Interviewer: The starting design is an antibody Fv against a chorismate mutase from Chloroflexota, possibly one domain of the enzyme.

The target is: MGKVIAIRGATTAESNTKDSIVEATKEMLEELVSANDLDVKDIISAFFTTTKDLNTQFPAVAARKIGWEFVALMCSHEMFIEDAQPMCIRVMVHVNSDKDVKLINNVYLNDAINLRKRGFEPKTN

The antibody is: VH: QVQLQQWGAGLLKPSETLSLTCAVYGGSFDDYYWSWIRQPPGKGLEWIGEINHDEDTNYNPSLKSRVTMSVDTSKNQFSLKVSSVTAADTAVYFCARRSFQRPDLTVWGKGTTVTVSS VL: QSVLTQPPSASGTPGQRVSISCSGSSSKDKLFGVWWYQQLPGTAPKLLIFSGNFRPSGVPDRFSGSKSGTSASLAISGLRSEDEADYYCAALDKKTLPVVFGTGTKVTVL

Here is the predicted structure of the unmutated complex.
């Protein structure tokens, strides 16, 4: 049986425009692939969320533009939280891989870099 | 509403250890980062570091060798120690809070003046 | 070691618009986050703007922010005498992620 792992990413868009959302999402997905040495054929699915202030385009469009033609994609708004990072785009990607989950590299770009060390990463023991 | 109350020794001699405490009232202690910031007389703000209830810490690299922060979760308190003080450590010291979600400091204590004599 | 540079002072008469710049030191490094604080004399800083241009509840809409990659700006429109204060920008240091405060700007209402 093949092993499935999950990899997370977060970034921010500079504005609520189609081009800004797509460009920020492309950057995040390309870094996620590079940082984890992924082959697109092994990517099973990607679940995207945005904060409600981003509503002019689906971030999943970016995945299609970079060749994720057969990846299952879903987009949603994240739950509203008063102190959340605004203009935020997140992704959870499921991948066929034998890699140890402790060796995966979650991706945090732009204003989302605060999330890498400040509450969303598992604590190492 | 969340409120921060801070206290500690205000007058020190060179080489002593600065020790300050901040207590959290009217809100959760967990799920936040708790910070110390200082401001020398007539000068700008300097971030010292932050700590959460699990003792996950981040320190300003320029101060890291002299700074220790700690928490007492039973009292909803967090503390700052700065070792080997000099006149350059004279400042108003503030405690503050941020969420895990964002780095901006939204709730501040009133400040404690610390003077290191010459 | 990052420095956020602001003009040391700015001034205007009541009703005018005052702008305060915030920029990284000698590089074209992108600013991350960008907040603005108001500090009235003898008080703790108060958050005015977060994430470049967002206002917390209770902050008047005459305070506005903008961010352009490597720089940021705070604008105070309809200047009032109560706006006389020190103003600080803040951002994350890309390499170490500590909060870096700007050098500060004293706003004087003439």

How does it sit?

Designer: All structures and binding changes here are a computer model's predictions, not observations. H: and L: mark the antibody's heavy and light chains, unprefixed residues are the target's, and numbering is sequential along each chain.

CDR-H3 lies against the D83 to Q85 loop and the helix residue N114. The light chain covers P86, M87 and the stretch from N110 to N114. Salt bridges join H:E50 to R118 and L:K67 to D111. The best design at any point is our template.

Interviewer: What happens with H:R102S and L:S51T?

Designer: The mutant ranks far lower. In the template, H:R102 lies along D83, A84 and Q85 and hydrogen-bonds to the A84 backbone, while L:S51 bonds to Q85 and touches P86. The mutant cannot be placed reliably. Losing arginine's reach may matter, but either mutation could be responsible.

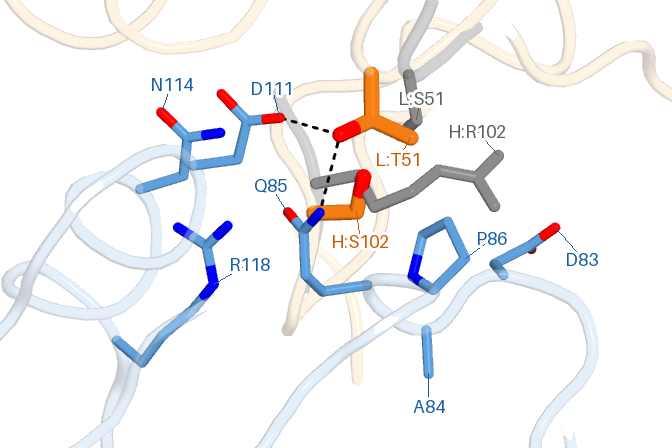
H:R102S and L:S51T near D83 to P86, with old side chains gray, new ones orange and target residues blue. The close-ups each come from a single predicted structure, whose polar contacts are dashed; the text counts only contacts that most of the models share.

Interviewer: And H:W34Y with L:F32Y?

Designer: The pair is predicted to be harmless but no gain, so the template stays. Neither residue at H:34 has a steady target contact, and tyrosine at L:32 keeps an aromatic ring against N110 and I113.

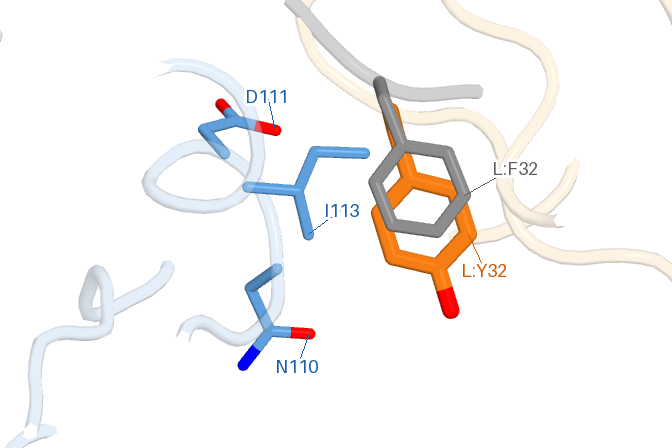
L:F32Y beside N110, D111 and I113.

Interviewer: What about H:F100L with H:R102D?

Designer: Predicted affinity decreases sharply. H:F100 normally rests on G119, and the mutant has no dependable pose. Aspartate is short and brings negative charge toward D83, a plausible problem, though the leucine may contribute.

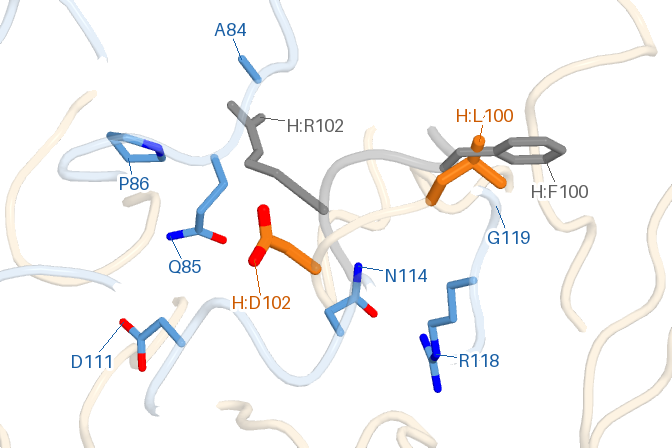
H:F100L and H:R102D laid onto the template's pose, near A84, Q85 and G119.

Interviewer: How do H:N58L and H:Q101E fare?

Designer: They rank about level with the template and are not kept. H:L58 only grazes K117 and R118, much as asparagine grazes K117. H:E101 trades contact with D83 for F120, retaining A84 and its backbone bond to N114. Elsewhere, the H:F100 backbone gains a bond to N114, while L:L92 leaves I113.

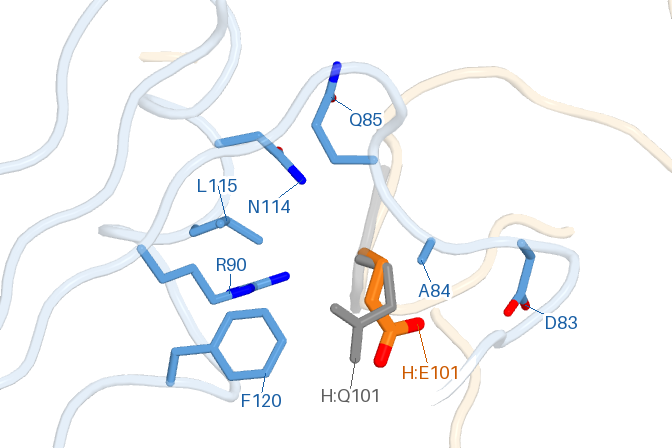
H:Q101E among D83, A84, R90, N114 and F120.

Interviewer: And H:F100L with H:R102Y?

Designer: This is expected to hurt badly, and again no reliable pose emerges. Serine, aspartate and tyrosine at H:102 all accompany large losses, suggesting that a long, positive side chain suits this acidic loop. However, none appears alone, and two share H:F100L.

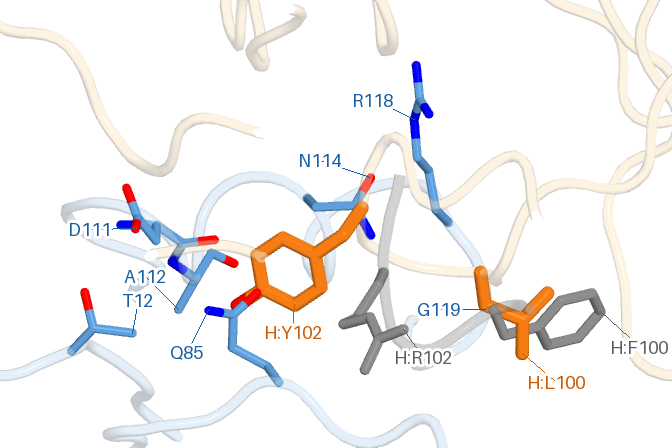
H:F100L and H:R102Y laid onto the template's pose, near Q85, N114 and G119.

Interviewer: What about H:Q101E with L:F32Y?

Designer: This mutant ranks higher and becomes the template. H:E101 stays on A84, gives up D83 and forms a salt bridge with R90, on a target strand. The backbone bond to N114 now comes from H:F100, and L:Y32 still covers N110 and I113. The charge pairing is a plausible cause, but each mutation also appears in a neutral pair, where glutamate makes no such bridge, so neither earns sole credit.

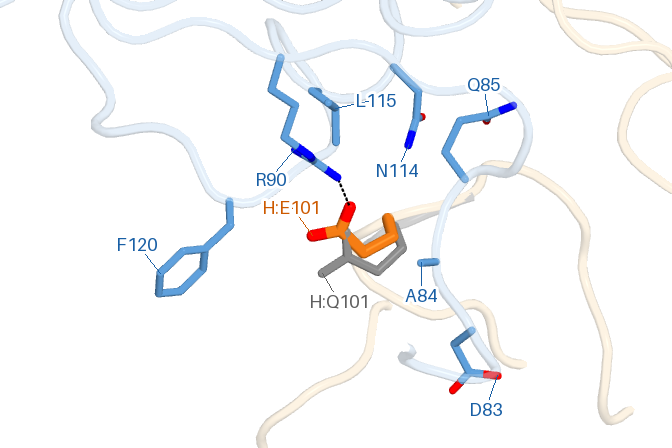
H:Q101E with A84, R90 and N114.

Interviewer: What does H:P103E do?

Designer: It is predicted to be very harmful. The proline sits against N114, and the mutant's placement is uncertain. Proline restricts the backbone, so glutamate may loosen CDR-H3 as well as add an unsuitable charge.

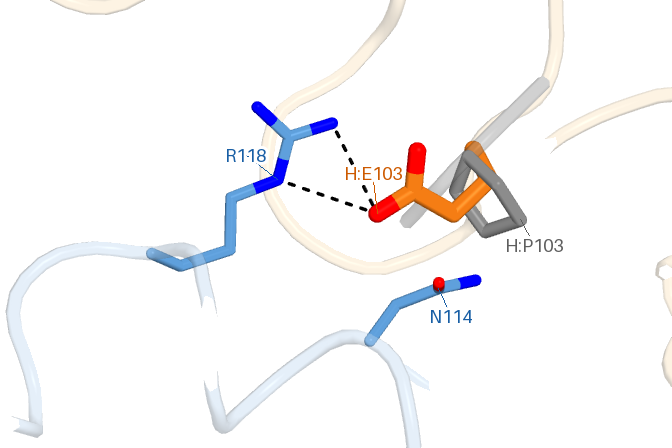
H:P103E near N114 and R118.

Interviewer: And H:N58Q with L:K30H?

Designer: The modelled interface deteriorates. H:Q58 turns a glancing contact with K117 into a hydrogen bond, but L:H30 only brushes N110, where lysine makes a hydrogen bond. The loss may outweigh the gain, though the pair cannot establish that.

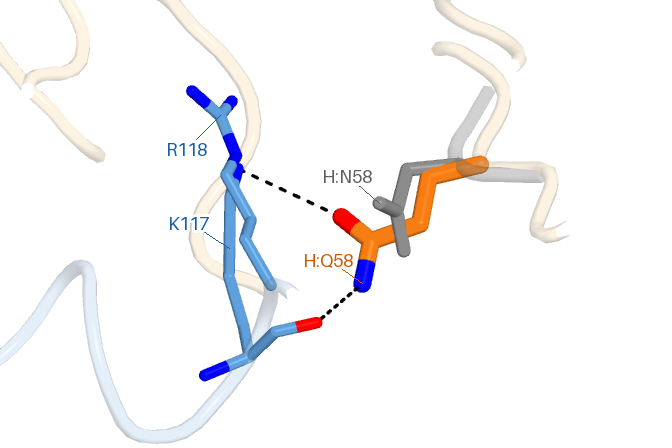
H:N58Q beside K117 and R118.

Interviewer: How about H:D56N with L:P98A?

Designer: Predicted affinity increases, and both join the template. H:56 loses its contact with K123, and L:98 has no steady contact before or after. Nearby, the L:K94 backbone gains a hydrogen bond to R116, and L:L97 shifts from K117 to R116. Removing proline may let CDR-L3 settle differently, but the two effects are not separated.

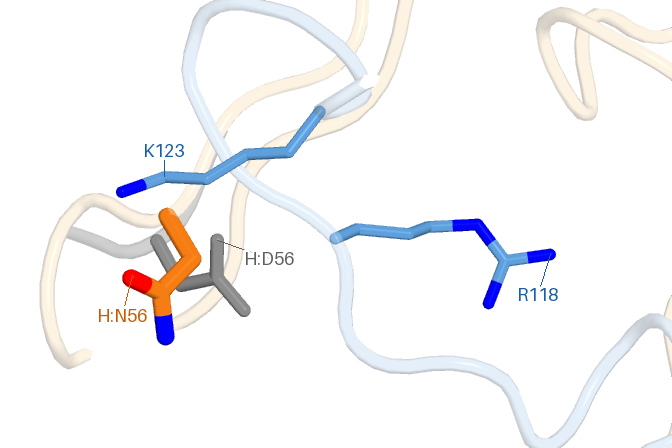
H:D56N with R118 and K123.

Interviewer: What happens with L:F50S?

Designer: It ranks far lower. This framework phenylalanine lies against P86, which serine no longer reaches. H:R102 and L:S51 lose Q85, H:F100 exchanges its N114 bond for contact with R118 and F120, and H:E101 approaches the like-charged E78. Aromatic rings pack well on proline, and this one may position the surrounding interface.

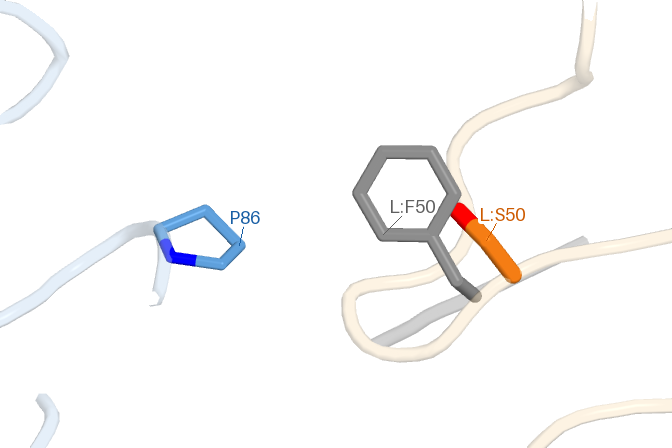
L:F50S beside P86.

Interviewer: And H:D31G with L:G33N?

Designer: Predicted affinity is about unchanged, so neither is kept. H:31 has no steady contact either way. L:N33 retains glycine's backbone bond to D111, packs against that residue, and adds hydrogen bonds to its backbone and to Q85. The contacts do not explain why this brings no gain.

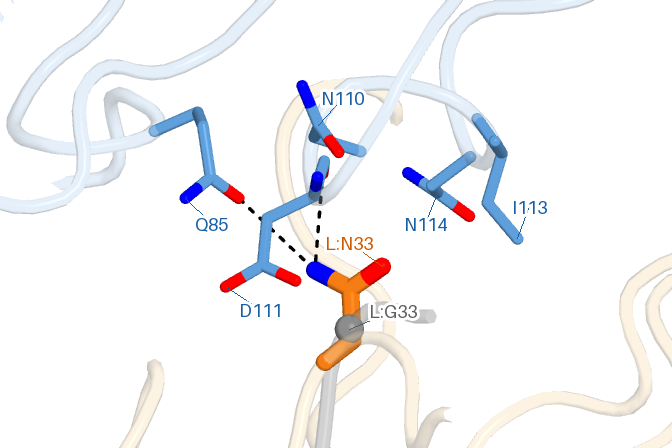
L:G33N near Q85, D111 and N114.

Interviewer: What about L:L31F?

Designer: It is expected to hurt greatly. Leucine only skims D111, yet with phenylalanine there is no trustworthy pose. Direct contacts do not explain this; perhaps the larger ring distorts CDR-L1.

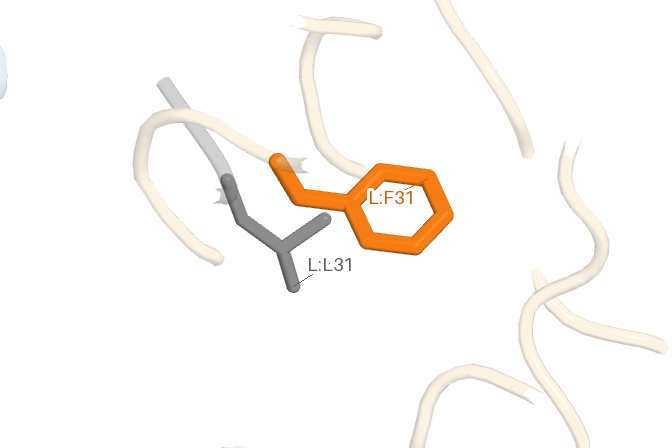
L:L31F, with no target residue close enough to draw.

Interviewer: How do H:Y32F and H:S99R fare?

Designer: The mutant ranks lower. H:32 loses a faint contact with D83, while H:R99 lies against D83 as serine does. H:R102 gains a bond to the D83 backbone, but the bridge from H:E101 to R90 disappears. A bulky arginine may rearrange CDR-H3, although H:Y32F could also matter.

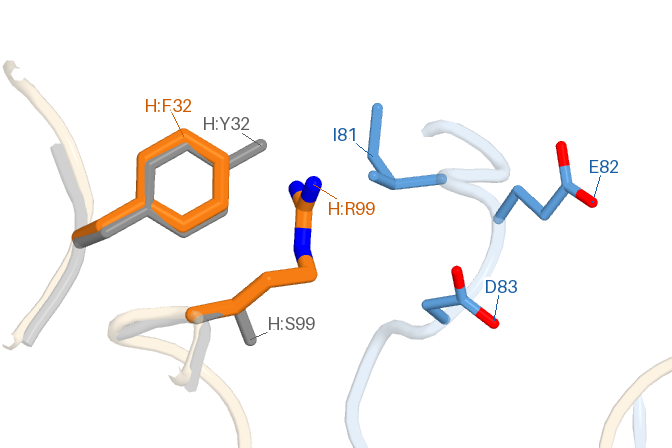
H:S99R and H:Y32F near I81, E82 and D83.

Interviewer: And L:F50W?

Designer: The modelled interface deteriorates severely. Tryptophan still meets P86, but H:R102 leaves Q85 and forms a salt bridge with D83, and the L:K95 backbone loses its bond to R116. With both serine and tryptophan faring poorly, the site seems to need a ring of phenylalanine's size.

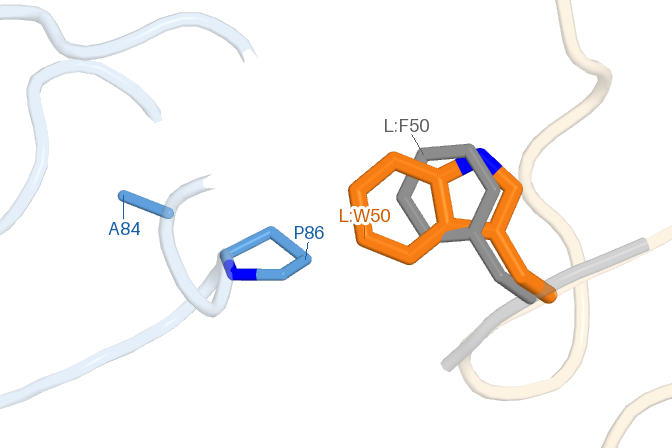
L:F50W beside A84 and P86.

Interviewer: What does L:D93E do?

Designer: It is predicted to be helpful and enters the template. Aspartate just grazes I113, and glutamate, with the same charge on a longer arm, has no steady target contact. The gain belongs to this mutation, but the contacts do not explain it.

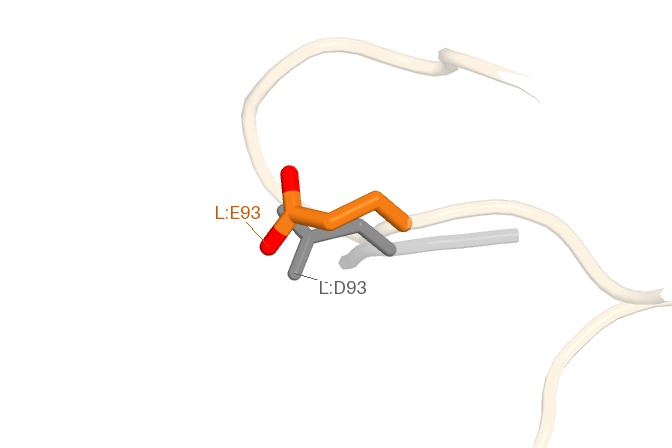
L:D93E, with no target residue near enough to show.

Interviewer: How about H:Y33F with L:F54G?

Designer: Predicted affinity decreases. H:33 loses a marginal contact with R118, and glycine at L:54 removes the ring covering P86 and M87. The lost hydrophobic packing seems the likelier cause, though it is not isolated.

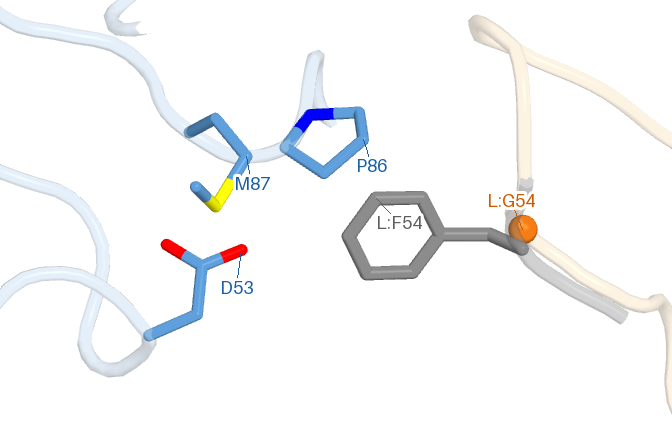
L:F54G near D53, P86 and M87.

Interviewer: And H:T57S with L:Y32R?

Designer: That mutant ranks far lower. L:R32 abandons the ring's packing on N110 and I113 and hardly reaches D111. H:57 loses its light touch on R118, which also parts from H:E50, H:N58 and H:R98, while L:L97 picks up K117. Both the lost ring and the broken H:E50 salt bridge may contribute.

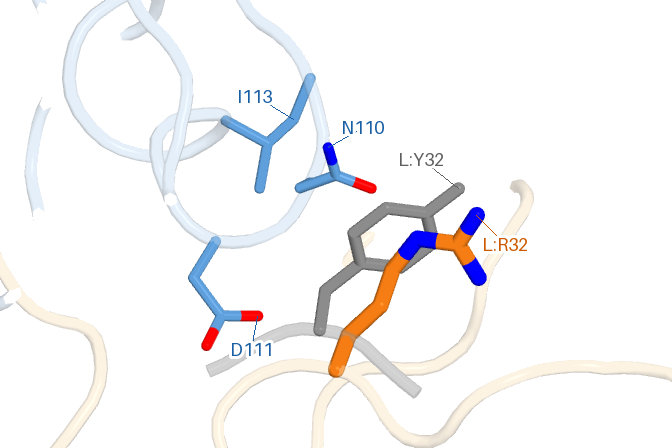
L:Y32R beside N110, D111 and I113.

Interviewer: Which design comes out best overall?

Designer: The template carrying H:D56N, H:Q101E, L:F32Y, L:D93E and L:P98A. It ranks far higher than the start, and its interface is predicted with confidence.

Its sequence is: VH: QVQLQQWGAGLLKPSETLSLTCAVYGGSFDDYYWSWIRQPPGKGLEWIGEINHDENTNYNPSLKSRVTMSVDTSKNQFSLKVSSVTAADTAVYFCARRSFERPDLTVWGKGTTVTVSS VL: QSVLTQPPSASGTPGQRVSISCSGSSSKDKLYGVWWYQQLPGTAPKLLIFSGNFRPSGVPDRFSGSKSGTSASLAISGLRSEDEADYYCAALEKKTLAVVFGTGTKVTVL

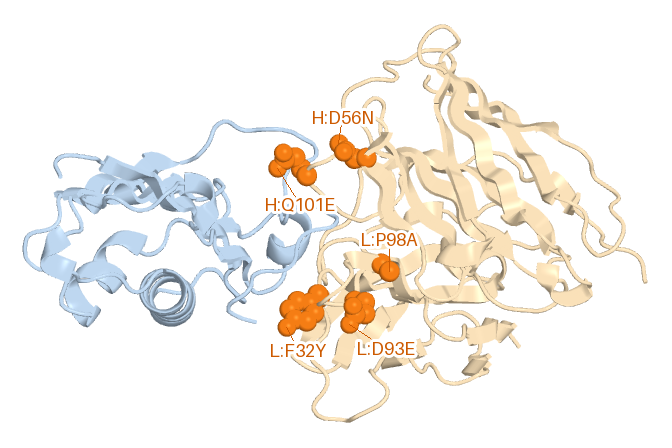
The whole final complex, with the target pale blue, the antibody pale orange and side chains that differ from the start as orange spheres.

Interviewer: What does this target want from a binder?

Designer: The predictions favor aromatic rings on its nonpolar patches: phenylalanine at L:50 on P86, probably another at L:54 over P86 and M87, and tyrosine or phenylalanine at L:32 against N110 and I113. In CDR-H3 they favor proline at H:103 against N114 and, judging from paired mutations, arginine at H:102 along the D83 loop and glutamate at H:101 facing R90.

The best model also pairs H:E50 with R118 and L:K67 with D111, and bonds the CDR-L3 backbone to R116. Positions with little direct contact matter too, with leucine preferred at L:31 and glutamate at L:93.

The predictions argue against shrinking or enlarging L:50, adding bulk at L:31, or putting glutamate at H:103. Less certainly, they disfavor arginine at L:32 or H:99 and histidine at L:30. Extra hydrogen bonds alone do not ensure a higher rank.